Student: The target is a death-on-curing family toxin from a type II toxin-antitoxin system of Gammaproteobacteria. Its site consists of helices and neighbouring loops, and the binder is a nanobody.

Target sequence: MDELSVYYFDVSHAISLHDWIIQETGGLPGIYPDGKGKLESMLEHIKNDVYYPTFEEKLVHLIYSINKLHIFLDGNKRSSLVLANYLLELNGYDYCIKSFLLKWKISLFGLPKVK

Starting nanobody: QVQLQESGGGLVQAGGSLRLSCAVSGSVSSINIMDWYRQAPGKQRELVASLSSSGIQFYADSVKGRFTITRDNAKNTVYLQMNSLKPEDTAVYYCHAYSRRAYSGGEPYHYWGQGTQVTVSS

Computed backbone of the complex, before any changes:
């Protein structure tokens, strides 16, 4: 059986991309003291095909977890979208995360804001 | 399928600038990520800067604010503008391309240039 292999970024890439997002769009840089560990655990968790058998489920969980866990001091929503786009690009998809959310009618409504 | 050729390396004094070029040929439209890596003698190769096809940029902490990655699609060339160079930036710089297609069932492709030497004297 030919299974699609998913390529993942690591926690260091995620933090560096957040720094870039803040630099480009403004806000407070940085990550909460327990944020790196939470992010690392979440990135390992989405690799589990038993819990997340499709790429789409992994992608949705990535977006929600960054917002739900309050990983970064600022820019969690922006970062979740950029990181989701990066995951799409790493795996060779030619569509963007906003088109994906619209197609599946997934709402960002109620996602937490950075405190 | 994809060939990468770096140029623009050389010897420069601390505080100076260099612009590296990476000419890309072959199946250019299949490339997802273009990167610059560097490797100093006795050290592991490290990612310096990255540029996705959608324009997402990534920089190592050691080069933020000094280096800029850009792309000229008309020339199929990726650049690394290196300003305020330090002796610590001395390394062989490698252009790297990452190519992966959804649904291919195949493995991703990694393409490397031969490298270009950058030497920063104090």
């Amino acid at each position: 059986m030919d299974e699609l292999s998913v390529y993942y970024f690591d926690v260091s890439h995620a933090i560096s991309l957040h720094d870039w997002i803040i630099q480009e769009t403004g806000g407070l840089p940085g990550i909460y003291p327990d944020g790196k560990g939470k992010l690392e655990s979440m990135l390992e968790h989405i690799k589990n095909d038993v819990y997340y058998p499709t790429f789409e489920e992994k992608l949705v969980h990535l977006i929600y977890s960054i917002n739900k866990l309050h990983i970064f001091l600022d820019g969690n929503k922006r970062s979740s979208l950029v990181l989701a786009n990066y995951l799409l690009e790493l795996n060779g998809y030619d569509y963007c995360i906003k088109s994906f959310l619209l197609k599946w009618k997934i709402s960002l409504f109620g996602l937490p804001k950075v405190k | 399928q994809v060939q990468l050729q770096e140029s623009g390396g050389g010897l420069v004094q601390a505080g100076g600038s260099l612009r590296l070029s990476c000419a890309v040929s072959g199946s250019v439209s299949s490339i997802n990520i273009m990167d610059w890596y560097r490797q100093a003698p006795g050290k592991q190769r490290e990612l310096v800067a990255s540029l996705s096809s959608s324009g997402i940029q990534f920089y190592a902490d050691s080069v933020k604010g000094r280096f800029t990655i850009t792309r000229d699609n008309a020339k199929n060339t990726v650049y690394l503008q290196m300003n305020s160079l330090k002796p610590e930036d001395t390394a062989v710089y490698y252009c790297h391309a990452y190519s992966r297609r959804a649904y291919s069932g195949g493995e991703p492709y990694h393409y490397w240039g031969q490298g270009t030497q950058v030497t920063v004297s104090s």

Tutor: All structures and binding effects here are computed predictions, plausible but not measured. Numbering is sequential along each chain, not by an antibody scheme. Each mutant is compared with the parent sequence, the best design so far.

Student: The first mutant pairs G55Q with F58W in CDR2. G55 grazes target W20, and F58 rests on target H13 and S16. True or false: these swaps would boost predicted affinity.

Tutor: False; predicted affinity goes down. No reliable binding pose emerges. Added bulk may crowd the helix, but neither swap can be blamed alone.

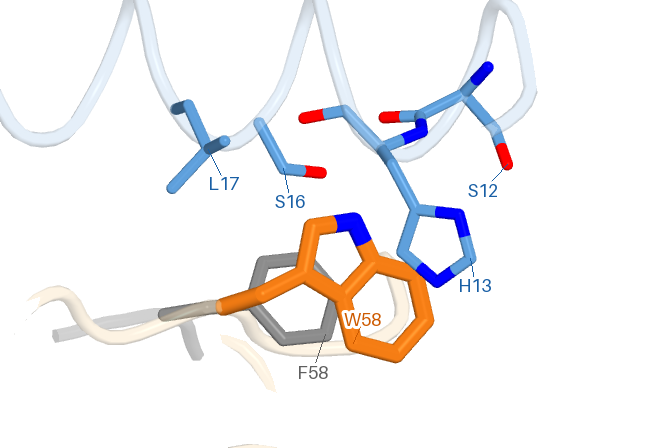
F58W near target S12, H13, S16 and L17, with the old side chain gray, the new one orange and target residues blue. In every panel, a dashed line is a polar contact in that particular model; the text counts only contacts that most of the models share.

Student: Binder S54 hydrogen-bonds to target E89 through its side chain and backbone. Does S54N do anything to binding at all?

Tutor: Yes, it is predicted to weaken it, leaving the pose uncertain. Serine's short hydroxyl probably meets the carboxylate at a distance the longer amide cannot match.

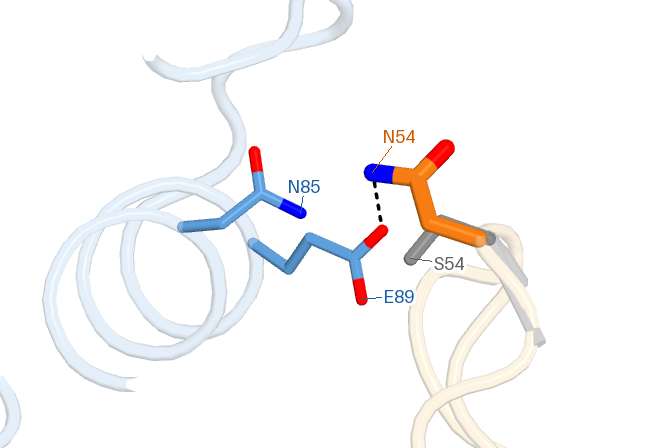
S54N beside target N85 and E89.

Student: N32 in CDR1 only brushes target E89 and G92. Is it true that N32T would leave binding unaffected?

Tutor: No, modelled binding would drop. The mutant has no convincing placement, which such faint contacts don't explain.

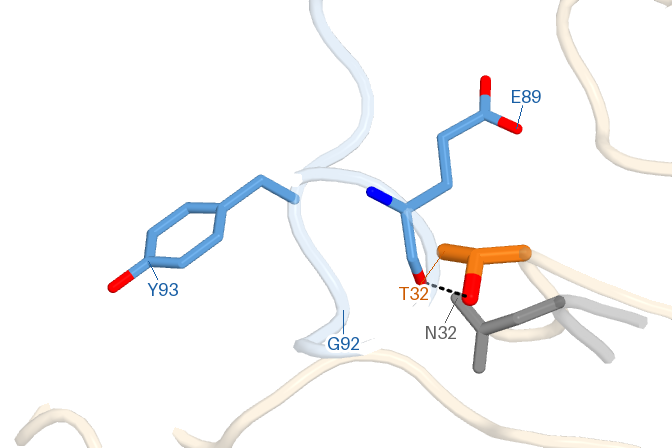
N32T near target E89, G92 and Y93.

Student: Binder I56 nestles against target W20, V82 and Y86. How would you characterise the outcome of I56T?

Tutor: Impaired binding is predicted, with no settled pose. Threonine is smaller and more polar, so it likely covers this hydrophobic patch poorly.

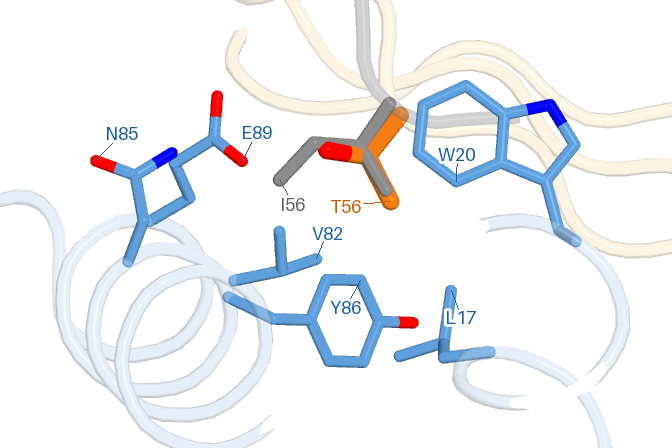
I56T among target residues including W20, V82 and Y86.

Student: Back to binder F58, against target H13 and S16. Can F58G be regarded as beneficial?

Tutor: No, it is expected to be detrimental. The docking becomes unreliable, presumably because glycine removes the ring lying on the helix and loosens the binder's backbone.

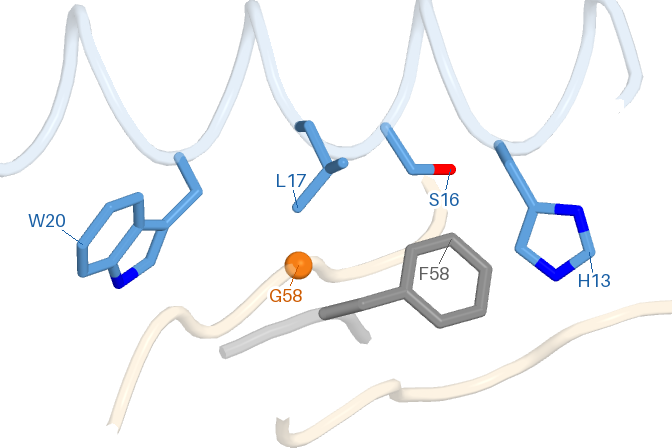
F58G near target H13, S16, L17 and W20.

Student: Y98 in CDR3 leans on target L90 and hydrogen-bonds to its backbone. Should Y98F be considered a downgrade from the parent sequence?

Tutor: Yes, a predicted downgrade, without a trustworthy pose. Phenylalanine lacks only the hydroxyl, which suggests that the hydrogen bond matters.

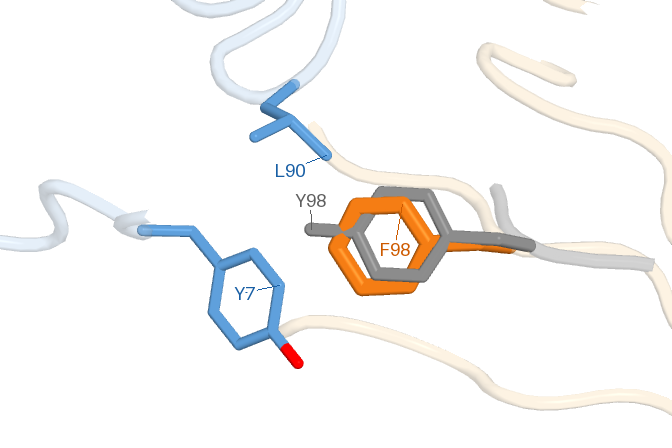
Y98F beside target Y7 and L90.

Student: True or false: Y98W, at that same contact with target L90, would boost affinity.

Tutor: False; computed affinity falls, and the placement is unclear. Tryptophan can donate a hydrogen bond, but probably not from where tyrosine holds its hydroxyl.

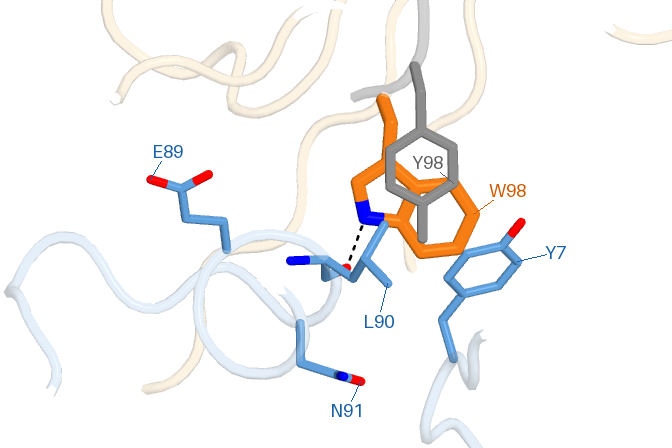
Y98W near target Y7, E89, L90 and N91.

Student: Binder R100 hydrogen-bonds to the backbone of target S5 and lies against target Y7 and N91. Does R100S affect binding at all?

Tutor: Yes, it weakens predicted binding. No dependable pose remains, and serine is likely too short to reach those partners.

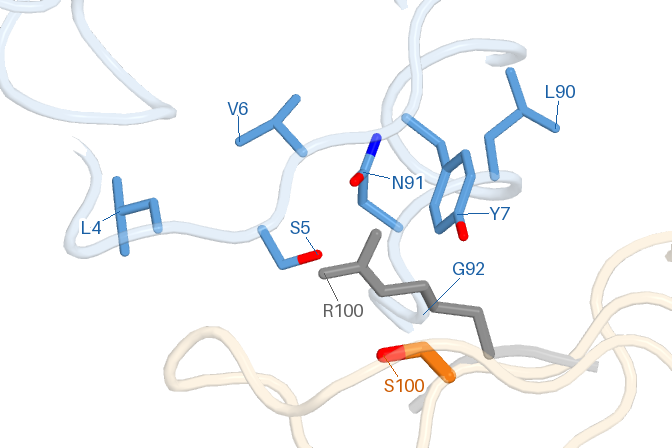
R100S among target residues including S5, Y7 and N91.

Student: Next come I56L and R101N together. I56 sits on target W20, V82 and Y86, while R101 skims target N91 and G92. Would binding be unaffected?

Tutor: No, predicted binding would rise greatly, and both swaps enter the parent sequence. L56 covers the same patch, N101 stays peripheral, and binder A102 gains a backbone-to-backbone hydrogen bond with target N91. Leucine may fit better, or asparagine may let CDR3 settle closer; their contributions can't be separated.

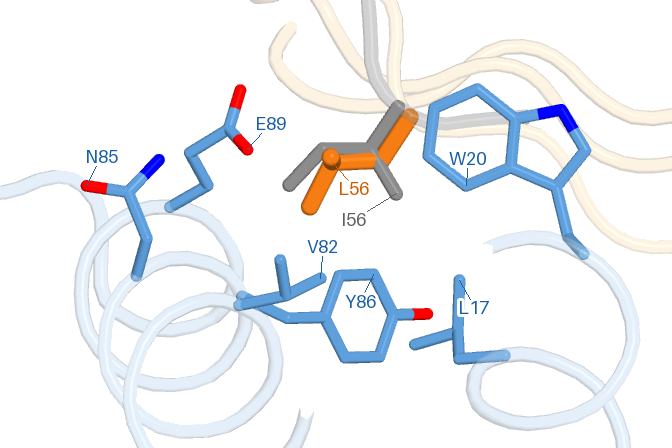
I56L among target residues including W20, V82 and Y86.

Student: Characterise I33M combined with Y98L. Binder I33 touches target Y86 and L90, and Y98 still bonds to the backbone of that L90.

Tutor: Severely impaired binding is predicted, with no credible pose. Leucine cannot supply tyrosine's hydrogen bond, which fits the earlier swaps there, though methionine may also contribute.

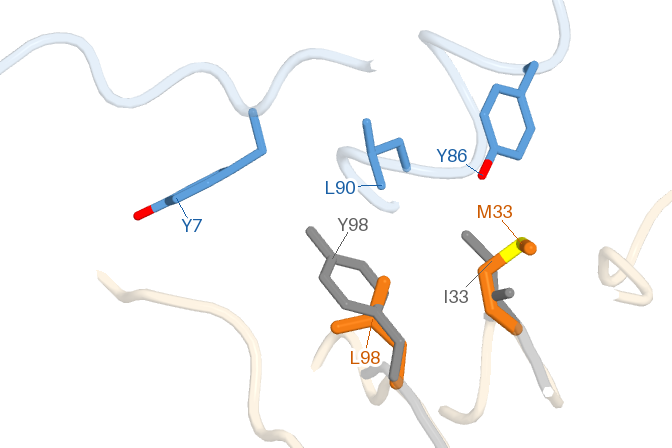
Y98L and I33M, overlaid on the parent's pose, near target Y7, Y86 and L90.

Student: Binder P108 rests against target Y7. Can P108L be regarded as beneficial?

Tutor: No, it is predicted to be highly detrimental, and the pose is unresolved. Proline's rigid ring may both shape CDR3 and suit the aromatic surface.

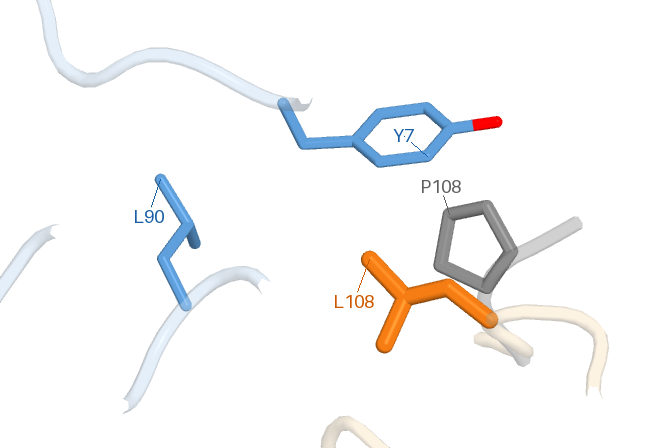
P108L, overlaid on the parent's pose, near target Y7 and L90.

Student: Binder G106 hardly reaches target Y7. Is G106Y a downgrade?

Tutor: Yes, a steep computed downgrade, with no clear docking. The contacts don't account for it; perhaps the loop needs glycine's backbone freedom.

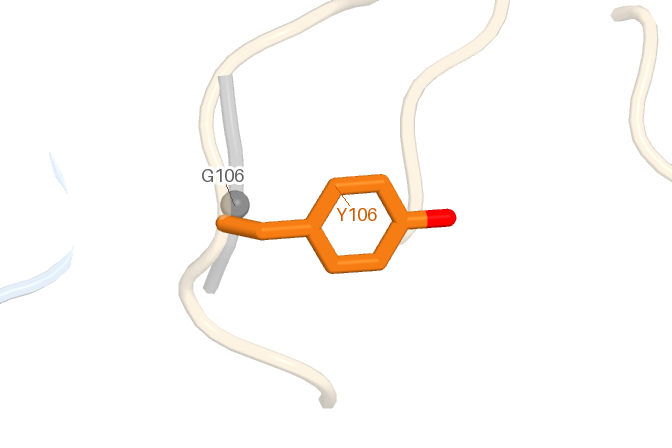
G106Y, with no target residue close enough to be drawn.

Student: Binder S52 hydrogen-bonds to target E89. True or false: S52T would boost affinity.

Tutor: True, predicted affinity goes up, and S52T joins the parent sequence. Threonine keeps the hydrogen bond and also presses against target Y86 and E89. Its extra methyl probably fills spare room while the hydroxyl stays in place.

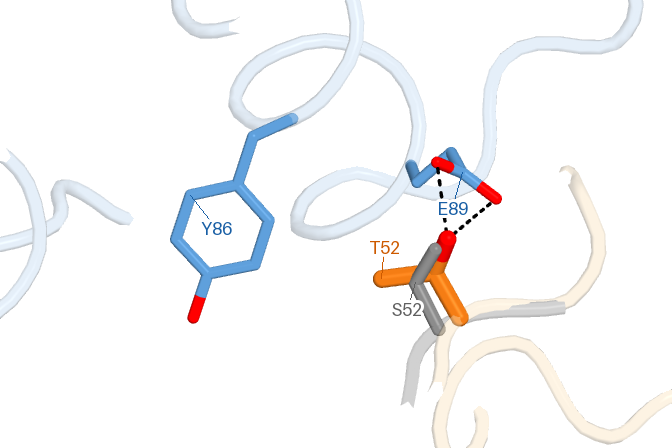
S52T beside target Y86 and E89.

Student: Binder A102 makes backbone-to-backbone hydrogen bonds with target N91 and G92 and touches target Y93. Does A102H do anything?

Tutor: Yes, it sharply weakens modelled binding. Histidine keeps the target G92 and Y93 contacts and reaches target L4, while binder N32 gains a bond to the backbone of target E89. But the bond to target N91 disappears, binder Y103 loses its bond to the backbone of target D94, and binder P108 leaves target Y7. The larger side chain seems to push CDR3 out of alignment.

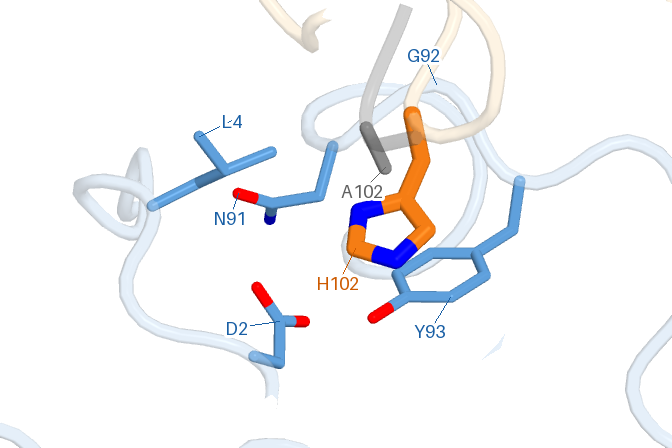
A102H near target D2, L4, N91, G92 and Y93.

Student: Binder L56 now contacts target W20, V82, N85 and Y86. Is it true that L56N would leave binding unaffected?

Tutor: No, expected binding would drop steeply, with no reliable placement. Asparagine is roughly leucine's shape but polar, so, as with threonine, the patch appears to need a hydrophobic partner.

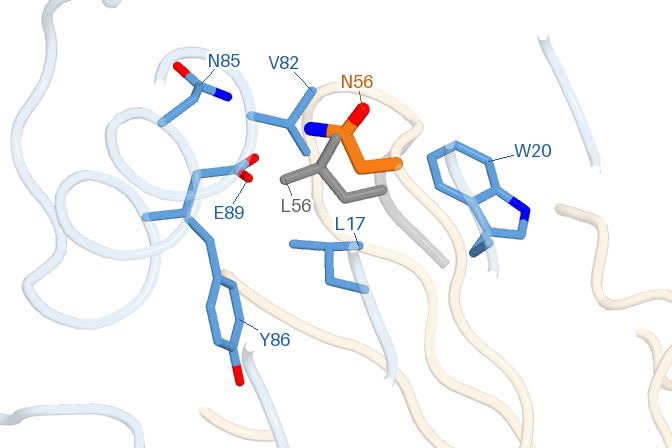
L56N among target residues including W20, V82, N85 and Y86.

Student: Binder F58 now lies against target H13, S16, L17 and Y86. Characterise the outcome of F58Y.

Tutor: Improved binding is predicted, so the parent sequence takes F58Y. Tyrosine keeps only the target H13 and S16 contacts, while binder K64 comes to rest on that S16. This doesn't fully explain the gain, though a ring of similar size with a polar tip may suit these polar neighbours.

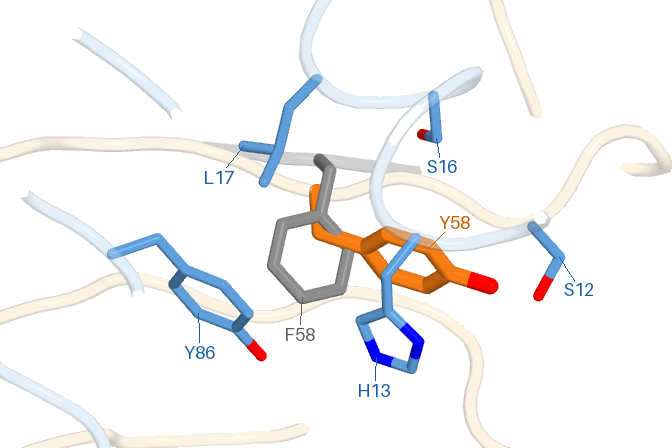
F58Y near target S12, H13, S16, L17 and Y86.

Student: Binder R100 now bonds to the backbones of target S5 and N91, and lies along target Y7 and N91. Should R100Y count as a downgrade?

Tutor: Yes, a large predicted downgrade, with the pose in doubt. Like serine, tyrosine probably cannot replace arginine's flexible reach and its ability to donate hydrogen bonds to separate backbone carbonyls.

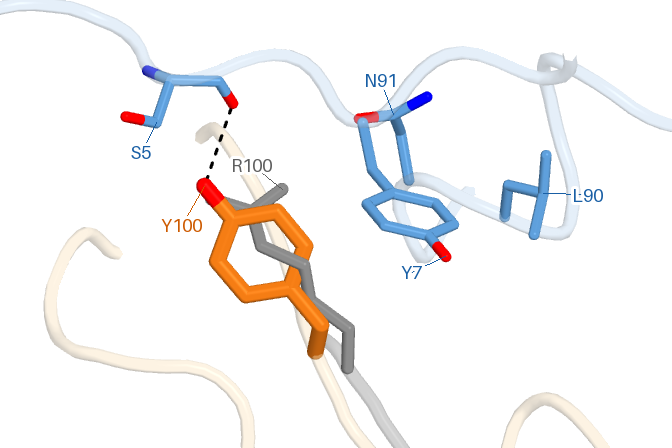
R100Y near target S5, Y7, L90 and N91.

Student: Which design comes out best overall?

Tutor: The one carrying S52T, I56L, F58Y and R101N. It is predicted to bind far better than the start, although confidence in its interface is only moderate.

Final sequence: QVQLQESGGGLVQAGGSLRLSCAVSGSVSSINIMDWYRQAPGKQRELVASLTSSGLQYYADSVKGRFTITRDNAKNTVYLQMNSLKPEDTAVYYCHAYSRNAYSGGEPYHYWGQGTQVTVSS

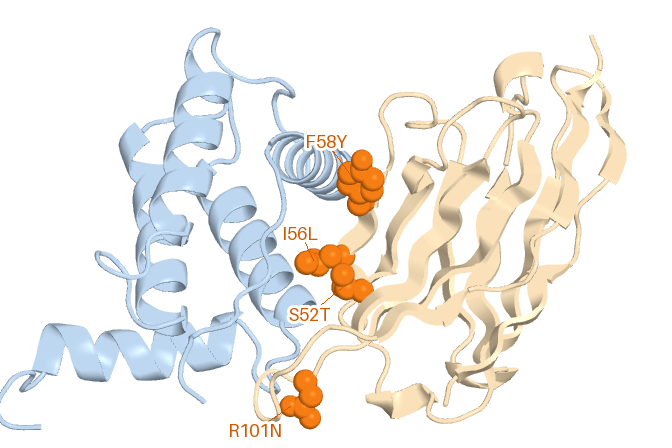
The final complex, with the target pale blue, the binder pale orange and side chains that differ from the start as orange spheres.

Student: So what does this target want from a binder?

Tutor: In CDR2, the predictions favor small hydroxyl side chains around target E89, with threonine at 52 and serine at 54. They favor a hydrophobic residue at 56 against target W20, V82 and Y86, with leucine doing best, though only ever alongside N101. At 58 they favor tyrosine over target H13 and S16.

In CDR3, they favor hydrogen bonds to the target's backbone, made by tyrosine at 98, arginine at 100 and the main chain of a small residue at 102, with proline at 108 against target Y7.

They argue against polar residues at binder position 56, removing the ring at 58 and adding bulk at 102. Light contact is no guarantee that a position is free to change, since swaps at binder N32 and G106 also lower predicted binding.